# Mutating a nanobody against nucleoside 2-deoxyribosyltransferase

Target, nucleoside 2-deoxyribosyltransferase from Cladocopium goreaui: MEPDEPQADDEAMPSAAPRPGRCHLLLSGRFNSERVNNYMKAVKRRLEERRIPAYMVQAQVGQSFAELAWIGLSRAKGMVAFCTSDYGAYTGAGYETFHELEYAHDHQLQIFPIRLCEEWPPAPQDNPRGTIQNKLVFKNGLAFIDDRQMNNAEGAADQIADSVTSSGILFN

Starting nanobody, numbered sequentially along its chain: QVQLQESGGGLVQAGGSLRLSCAASGNIPPKNLDGWYRQAPGKEREFVAAIVGKTYKFYADSVKGRFTISRDNAKNTVYLQMNSLKPEDTAVYYCASNGGRYWGQGTQVTVSS

In silico complex, binder last:
């Protein structure tokens, strides 16, 4: 096939600007333990094996968390919520899961909760706003994937992938 | 076709203030995910600020406490209030929408010492 169009962004658009990119499922969760981080990466890996683009905010040295979080939200077509007991807790670090959840709910993105904690919905004591947001979203009849043992990331990802496929979410 | 147009740039003395505006036209999707970037001559682009949803705001460390992003949904316009400007803030400022799917042409901000 011939190319879609000539490269026009090298003179009109700033060269350092983020390029328009593939949309994705945003992986929303806390980055405060190696076990949870590895679980999220395993879900991401399996979703991508299933041809579902997935975005996890991971800042390298010198990268802006703020920019990466903005990109993640701005291109999200759905969100996977990794619901640990502290989901929605205040971090003070500029990455806040309760804001991500608020955005997804307010803009009617499909939300795929993975339950990773006994208390449901998660109720972080240090952030009443996050607790209220969790109750608003997760008690409103939204089905969750139960993997409280954190031992079936591939199964959780497969359930999400099946739902994405059947619902017709597009990542263009 | 969505178009973004920046305005409010100009020349200002150090310590002064400017307010940039980014107006969107055309058939805009309901998701208004807006940000500001800047590029000084000879430098890589730099993220400045973004606003997501109603209240979630992101700032680069270099502008925290001096710059404020806001949105007027009725006018479909995003603002960047820039206070306590420094010569280091001199750059072309670009607005972006929908995660960088749409970009403005930029407005020059020059801060004299």
């Amino acid at each position: 096939m011939e190319p879609d169009e000539p490269q026009a962004d090298d003179e009109a658009m700033p060269s350092a600007a983020p390029r328009p990119g593939r949309c994705h499922l945003l992986l929303s969760g806390r980055f405060n333990s190696e076990r949870v981080n590895n679980y999220m990466k395993a879900v991401k890996r399996r979703l991508e094996e299933r041809r579902i683009p997935a975005y996890m905010v991971q800042a390298q040295v010198g990268q802006s968390f703020a920019e990466l979080a903005w990109i993640g939200l701005s291109r999200a077509k759905g969100m996977v919520a990794f619901c640990t007991s502290d989901y929605g807790a205040y971090t003070g670090a500029g990455y806040e899961t309760f804001h991500e959840l608020e955005y997804a709910h307010d803009h009617q993105l499909q939300i795929f909760p993975i339950r990773l904690c006994e208390e449901w919905p998660p109720a972080p004591q240090d952030n009443p706003r996050g607790t209220i947001q969790n109750k608003l979203v997760f008690k409103n009849g939204l089905a969750f994937i139960d993997d409280r043992q954190m031992n079936n990331a591939e199964g959780a990802a497969d359930q999400i992938a099946d739902s994405v496929t059947s619902s017709g979410i597009l990542f263009n | 076709q969505v178009q973004l147009q920046e305005s409010g740039g100009g020349l200002v003395q150090a310590g002064g203030s400017l307010r940039l505006s980014c107006a969107a036209s055309g058939n805009i999707p309901p998701k208004n995910l807006d940000g500001w970037y800047r590029q000084a001559p000879g430098k890589e682009r730099e993220f400045v600020a973004a606003i997501v949803g109603k209240t979630y705001k992101f700032y680069a460390d270099s502008v925290k406490g001096r710059f404020t992003i806001s949105r007027d949904n009725a006018k479909n316009t995003v603002y960047l209030q820039m206070n306590s400007l420094k010569p280091e803030d001199t750059a072309v400022y670009y607005c972006a929408s929908n995660g960088g799917r749409y970009w403005g042409q930029g407005t020059q901000v020059t801060v004299s010492s």

Every structure and outcome here is a computational prediction, with nothing measured in a laboratory.

## V52→W + A96→M

With V52→W in CDR2 and A96→M in CDR3, predicted affinity decreases relative to the starting design. That design remains the template, the best so far and the basis for the next mutant.

Binder V52 originally rests against target W70, L73 and Y103, while binder A96 grazes W70. The mutant has no reliable pose. Both replacements are larger, so crowding is plausible, but either could be responsible.

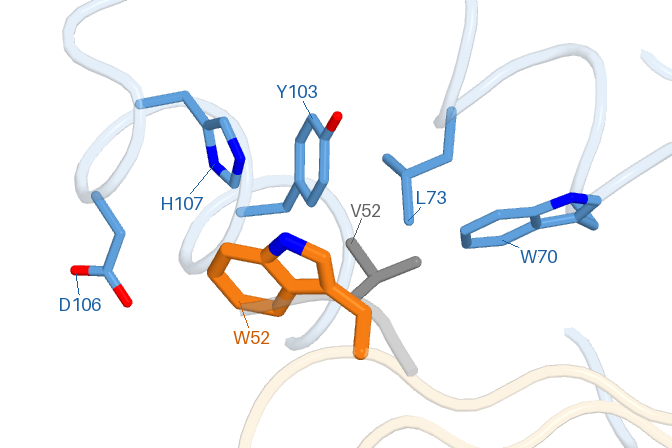
V52→W, with the old side chain gray, the new one orange, and target W70, L73, Y103, D106 and H107 blue. Only one of the repeated predictions is pictured each time, with dashes for its possible hydrogen bonds; only those that persist from model to model count as bonds in the text.

## L33→E + G35→R

The CDR1 mutant L33→E + G35→R scores far below the template. Binder L33 had leaned on target Y103, with binder G35 just reaching target W70; the new contacts are uncertain. Both mutations bring charge toward aromatic side chains, where shedding water may be costly.

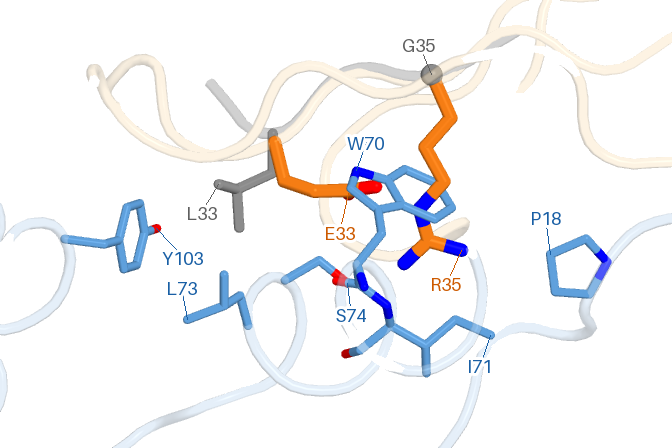
L33→E + G35→R overlaid on the template's pose, near target W70, L73 and Y103.

## F58→Y

F58→Y in CDR2 leaves predicted affinity essentially unchanged and is not kept. Phenylalanine contacts target A66, A69 and W70, whereas tyrosine retains only the alanines. Nearby, binder Y56 trades hydrogen bonds with the backbone of target G94 and E96 for bonds with E102 and R129. These gains and losses may cancel.

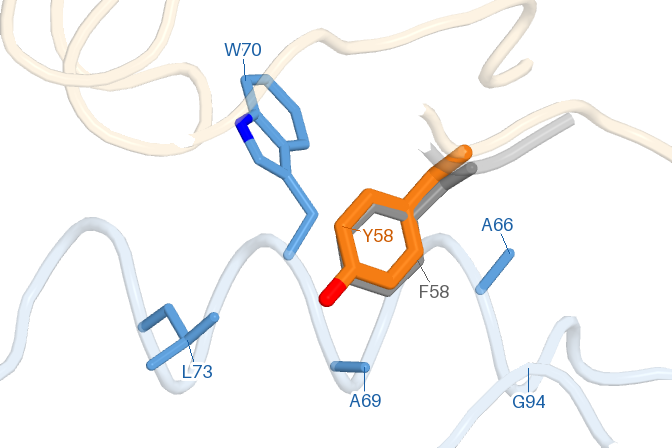
F58→Y beside target A66, A69 and W70.

## A50→I + I51→L

Predicted affinity decreases sharply with A50→I + I51→L in CDR2. In the template, binder A50 lies against target W70, and binder I51 has no consistent target contact. The mutant cannot be placed confidently. Isoleucine may overfill the space beside the tryptophan, although the change at 51 could also disturb the loop.

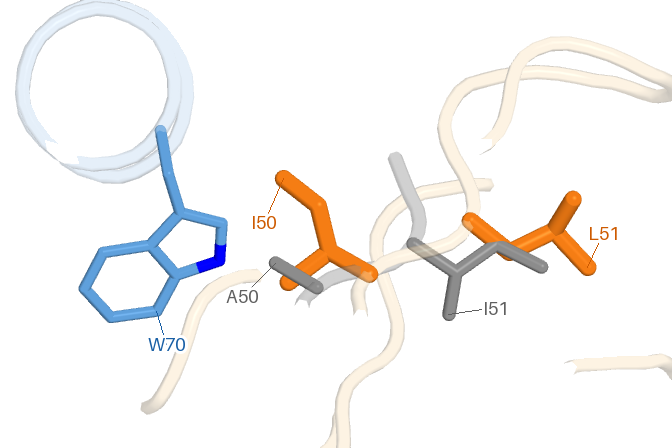
A50→I + I51→L with target W70.

## K31→R + G100→R

Combining K31→R in CDR1 with G100→R in CDR3 gives a mutant that scores below the template. Binder K31 had contacted target H107, while binder G100 skimmed target P18, P20 and W70. No dependable pose emerges. Replacing a flexible glycine is the more drastic change, but its effect is not isolated.

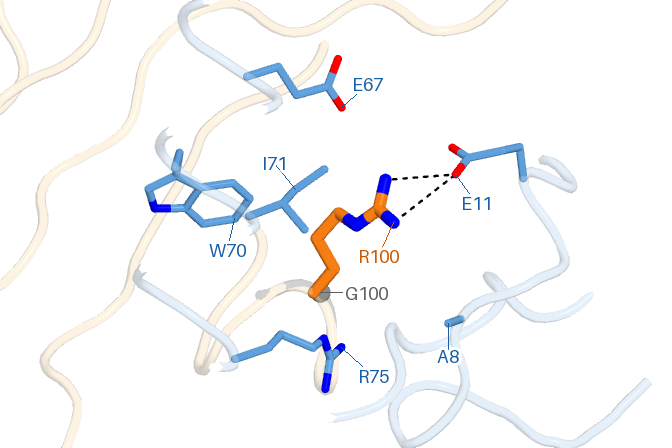
G100→R near target E67, W70, I71 and R75.

## F58→L + N98→E

With F58→L in CDR2 and N98→E in CDR3, predicted affinity increases, and both mutations enter the template.

Leucine preserves the contacts with target A66, A69 and W70, suggesting that this nonpolar patch needs no aromatic partner. Binder residue 98 only brushes target S74, before and after. The backbone of binder G99 gains a hydrogen bond to S74, while binder R45 and W103 lose contact with target P18 and M13, respectively. The new bond may help, but neither mutation can be credited alone.

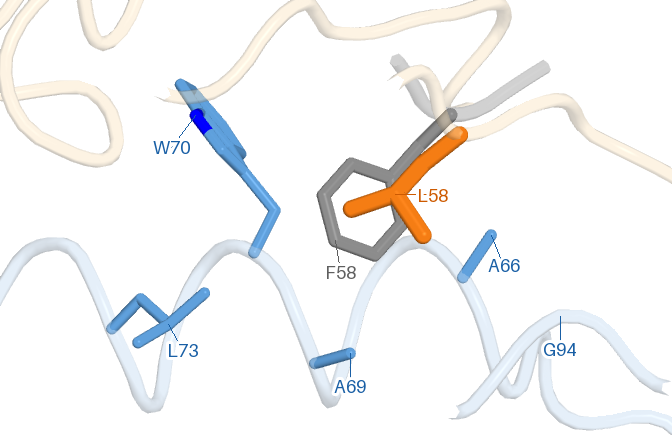
F58→L alongside target A66, A69 and W70.

## V52→I + T55→A

The CDR2 pair V52→I + T55→A scores about level with the template and is set aside. Isoleucine adds target W70 to valine's contacts with L73 and Y103. Alanine, lacking a hydroxyl, gives up threonine's hydrogen bonds to target E102 and R129. Elsewhere, binder Y37 gains a hydrogen bond to target W70, and binder G99 loses its bond to target S74. The changes may offset one another, or each may matter little.

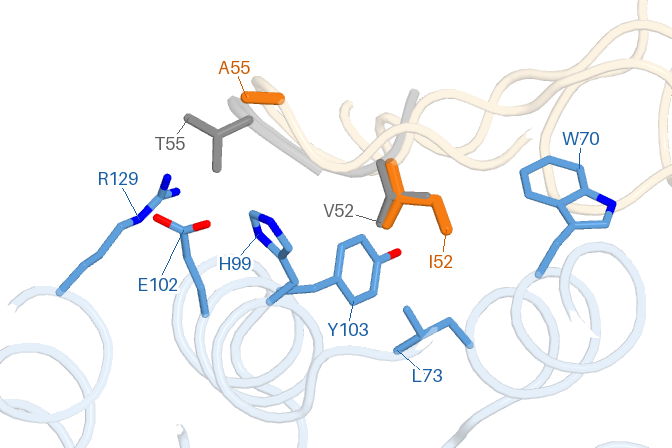
V52→I + T55→A among target W70, L73, E102, Y103 and R129.

## L33→P

L33→P in CDR1 scores above the template and is carried forward. Leucine had touched target S74 and Y103, yet proline makes no persistent contact. Instead, binder D34 now packs against and hydrogen-bonds to target W70, which binder V52 also reaches. Binder T55 loses its bond to target R129.

Proline restricts backbone rotation, so it may act indirectly, shaping the loop to fit around the tryptophan.

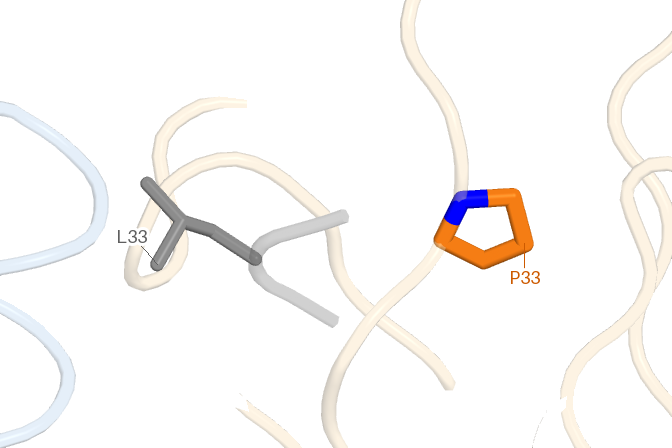
L33→P, with the earlier binder overlaid on the mutant's pose.

## V52→I

On its own, V52→I makes no appreciable difference to predicted affinity, so valine stays. Both side chains contact target W70, L73 and Y103. This hydrophobic patch apparently accommodates an extra carbon without rewarding it.

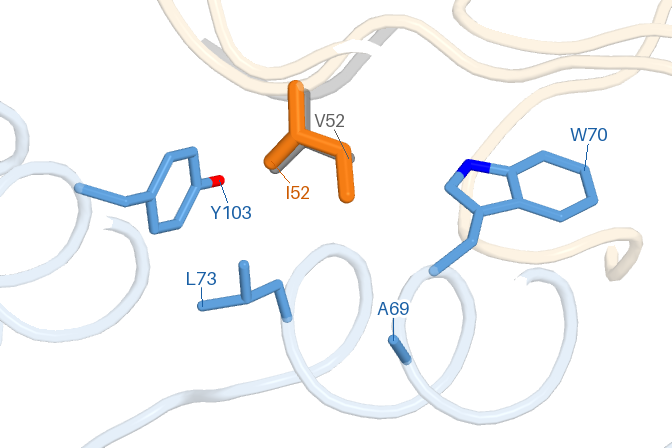
V52→I beside target W70, L73 and Y103.

## G35→R + R101→K

G35→R in CDR1 together with R101→K in CDR3 decreases predicted affinity greatly. In the template, binder G35 lightly touches target W70. Binder R101 lies against target R75 and hydrogen-bonds to the backbone of target G21 and N172. The mutant's pose is unresolved, and either crowding at 35 or lost bonds at 101 could contribute.

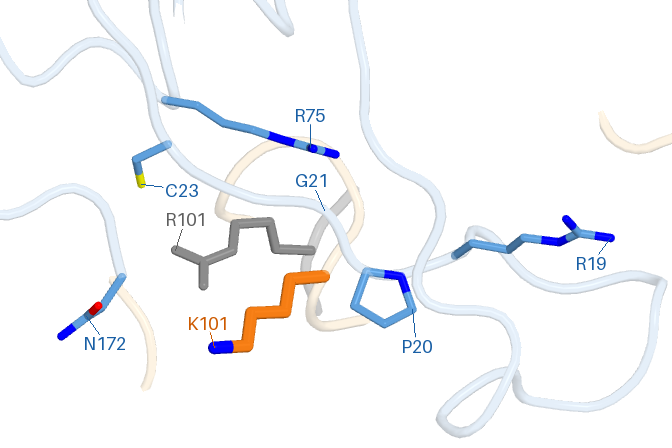
R101→K overlaid on the template's pose, near target G21, R75 and N172.

## G35→R

G35→R alone scores far below the template, so it is sufficient for a large loss. No trustworthy pose shows where the arginine goes. Because glycine already reaches target W70 without a side chain, there is probably little room for a long, charged one.

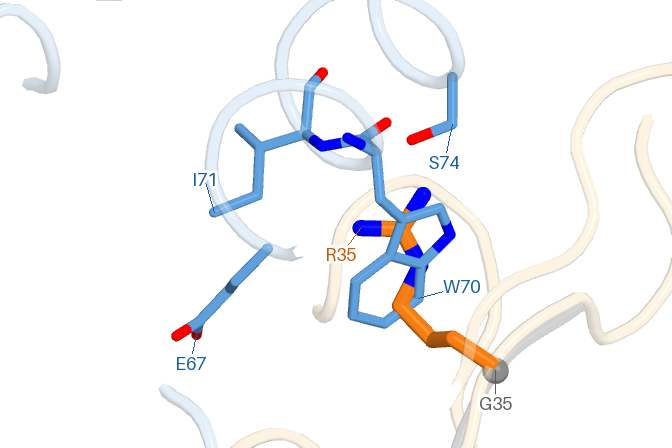
G35→R overlaid on the template's pose, with target E67, W70, I71 and S74.

## A50→S + R101→K

Predicted affinity decreases when A50→S in CDR2 accompanies R101→K. Serine keeps alanine's contact with target W70 but brings a polar hydroxyl toward the ring. Lysine loses arginine's hydrogen bonds to the backbone of target G21 and N172, and only grazes P20, G21 and R75.

Arginine's broad guanidinium group can bridge acceptors more readily than lysine's single amine. That may explain the decrease, though serine could share responsibility.

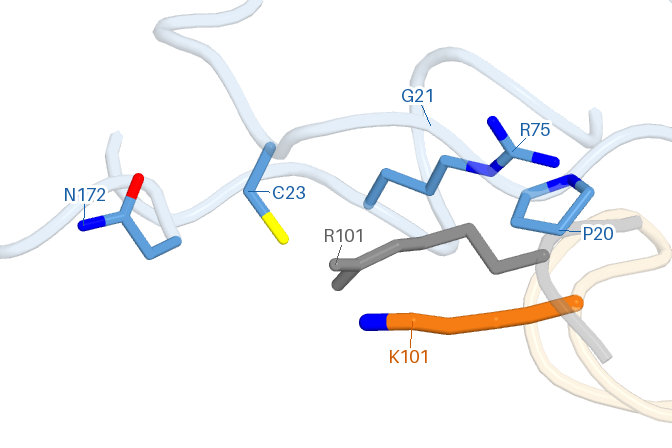
R101→K beside target P20, G21, R75 and N172.

## G35→L + L58→S

The mutant G35→L + L58→S scores far below the template. Its contacts cannot be assigned reliably. Leucine adds bulk where binder G35 skimmed target W70, while serine removes the hydrophobic group that binder L58 laid against target A66, A69 and W70. The result fits a size limit at 35 even without charge, but does not prove one.

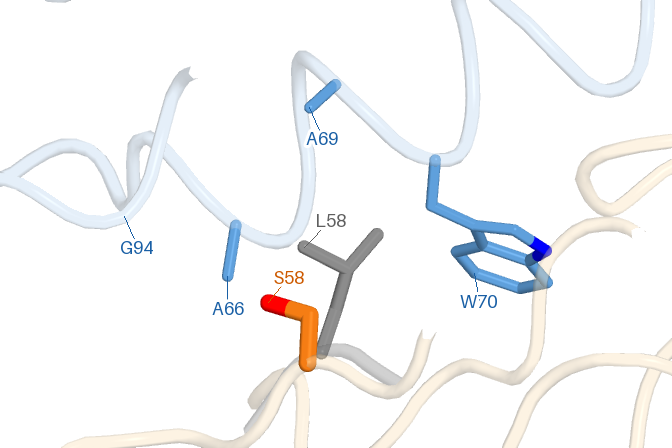
L58→S overlaid on the template's pose, near target A66, A69 and W70.

## G35→W + G99→Y

G35→W in CDR1 plus G99→Y in CDR3 brings a steep decrease in predicted affinity. Binder G35 had sat close to target W70, and the backbone of binder G99 had hydrogen-bonded to target S74 and R75. The mutant finds no convincing pose. Large rings at either site could hold the binder's backbone away from the target helix.

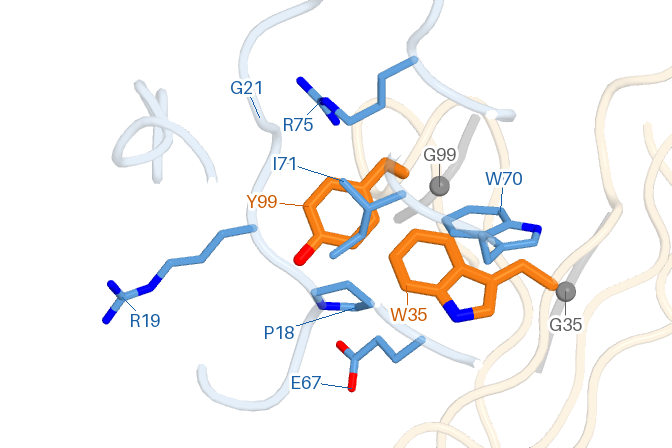
G35→W + G99→Y among target E67, W70, I71 and R75.

## K31→Q + D34→L

The CDR1 mutant K31→Q + D34→L scores above the template and replaces it. Binder K31 had no stable contact in that template, whereas Q31 hydrogen-bonds through its backbone to target H107. Binder L34 gives up aspartate's hydrogen bond and packing with target W70, which it only brushes.

Meanwhile, binder P33 settles against target W70, S74 and Y103, and binder V52 and A96 lose their packing against W70. The gain may reflect a repositioned loop more than either new side chain's own contacts.

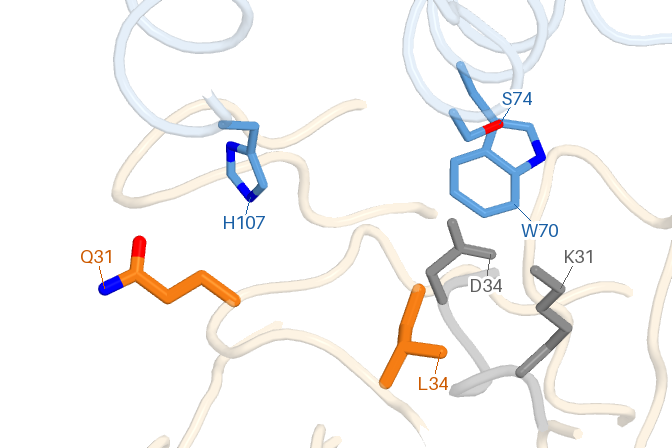
K31→Q + D34→L with target W70, S74 and H107.

## K31→Q + L33→P + D34→L + F58→L + N98→E

The best design carries these five mutations, scores far above the start and has a confidently predicted interface.

Final sequence: QVQLQESGGGLVQAGGSLRLSCAASGNIPPQNPLGWYRQAPGKEREFVAAIVGKTYKLYADSVKGRFTISRDNAKNTVYLQMNSLKPEDTAVYYCASEGGRYWGQGTQVTVSS

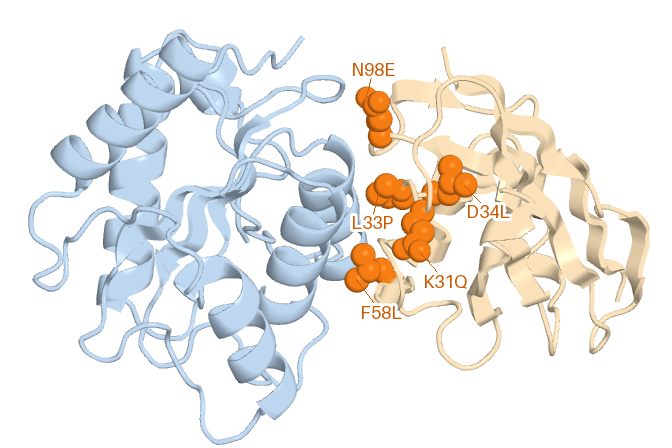
The final complex, with the target pale blue, the binder pale orange and the side chains that differ from the start as orange spheres.

The predictions favor a close, largely nonpolar fit around the target helix bearing W70. Binder P33, Y37, F47, A50 and L58 surround that tryptophan, with Y37 also hydrogen-bonding to it and to target E67. Proline is preferred to leucine at binder position 33. Leucine or an aromatic ring serves at 58, and valine or isoleucine at 52 covers target L73 and Y103.

Polar contacts border this core. Binder K54 forms a salt bridge with target D106, binder Y56 bonds to the backbone of target G94, and binder R101 to that of target G21. Binder T55 bonds to target R129, though that bond appears dispensable. Binder residues 31, 98 and 99 bond through their backbones, so loop shape may matter most there.

Above all, the predictions favor keeping glycine at binder position 35, since every mutant that replaces it scores far below its template. With less certainty, because the mutations come in pairs, they disfavor charge at 33, a larger or polar residue at 50, tryptophan at 52, serine at 58, bulk at 96, 99 or 100, and lysine in place of R101.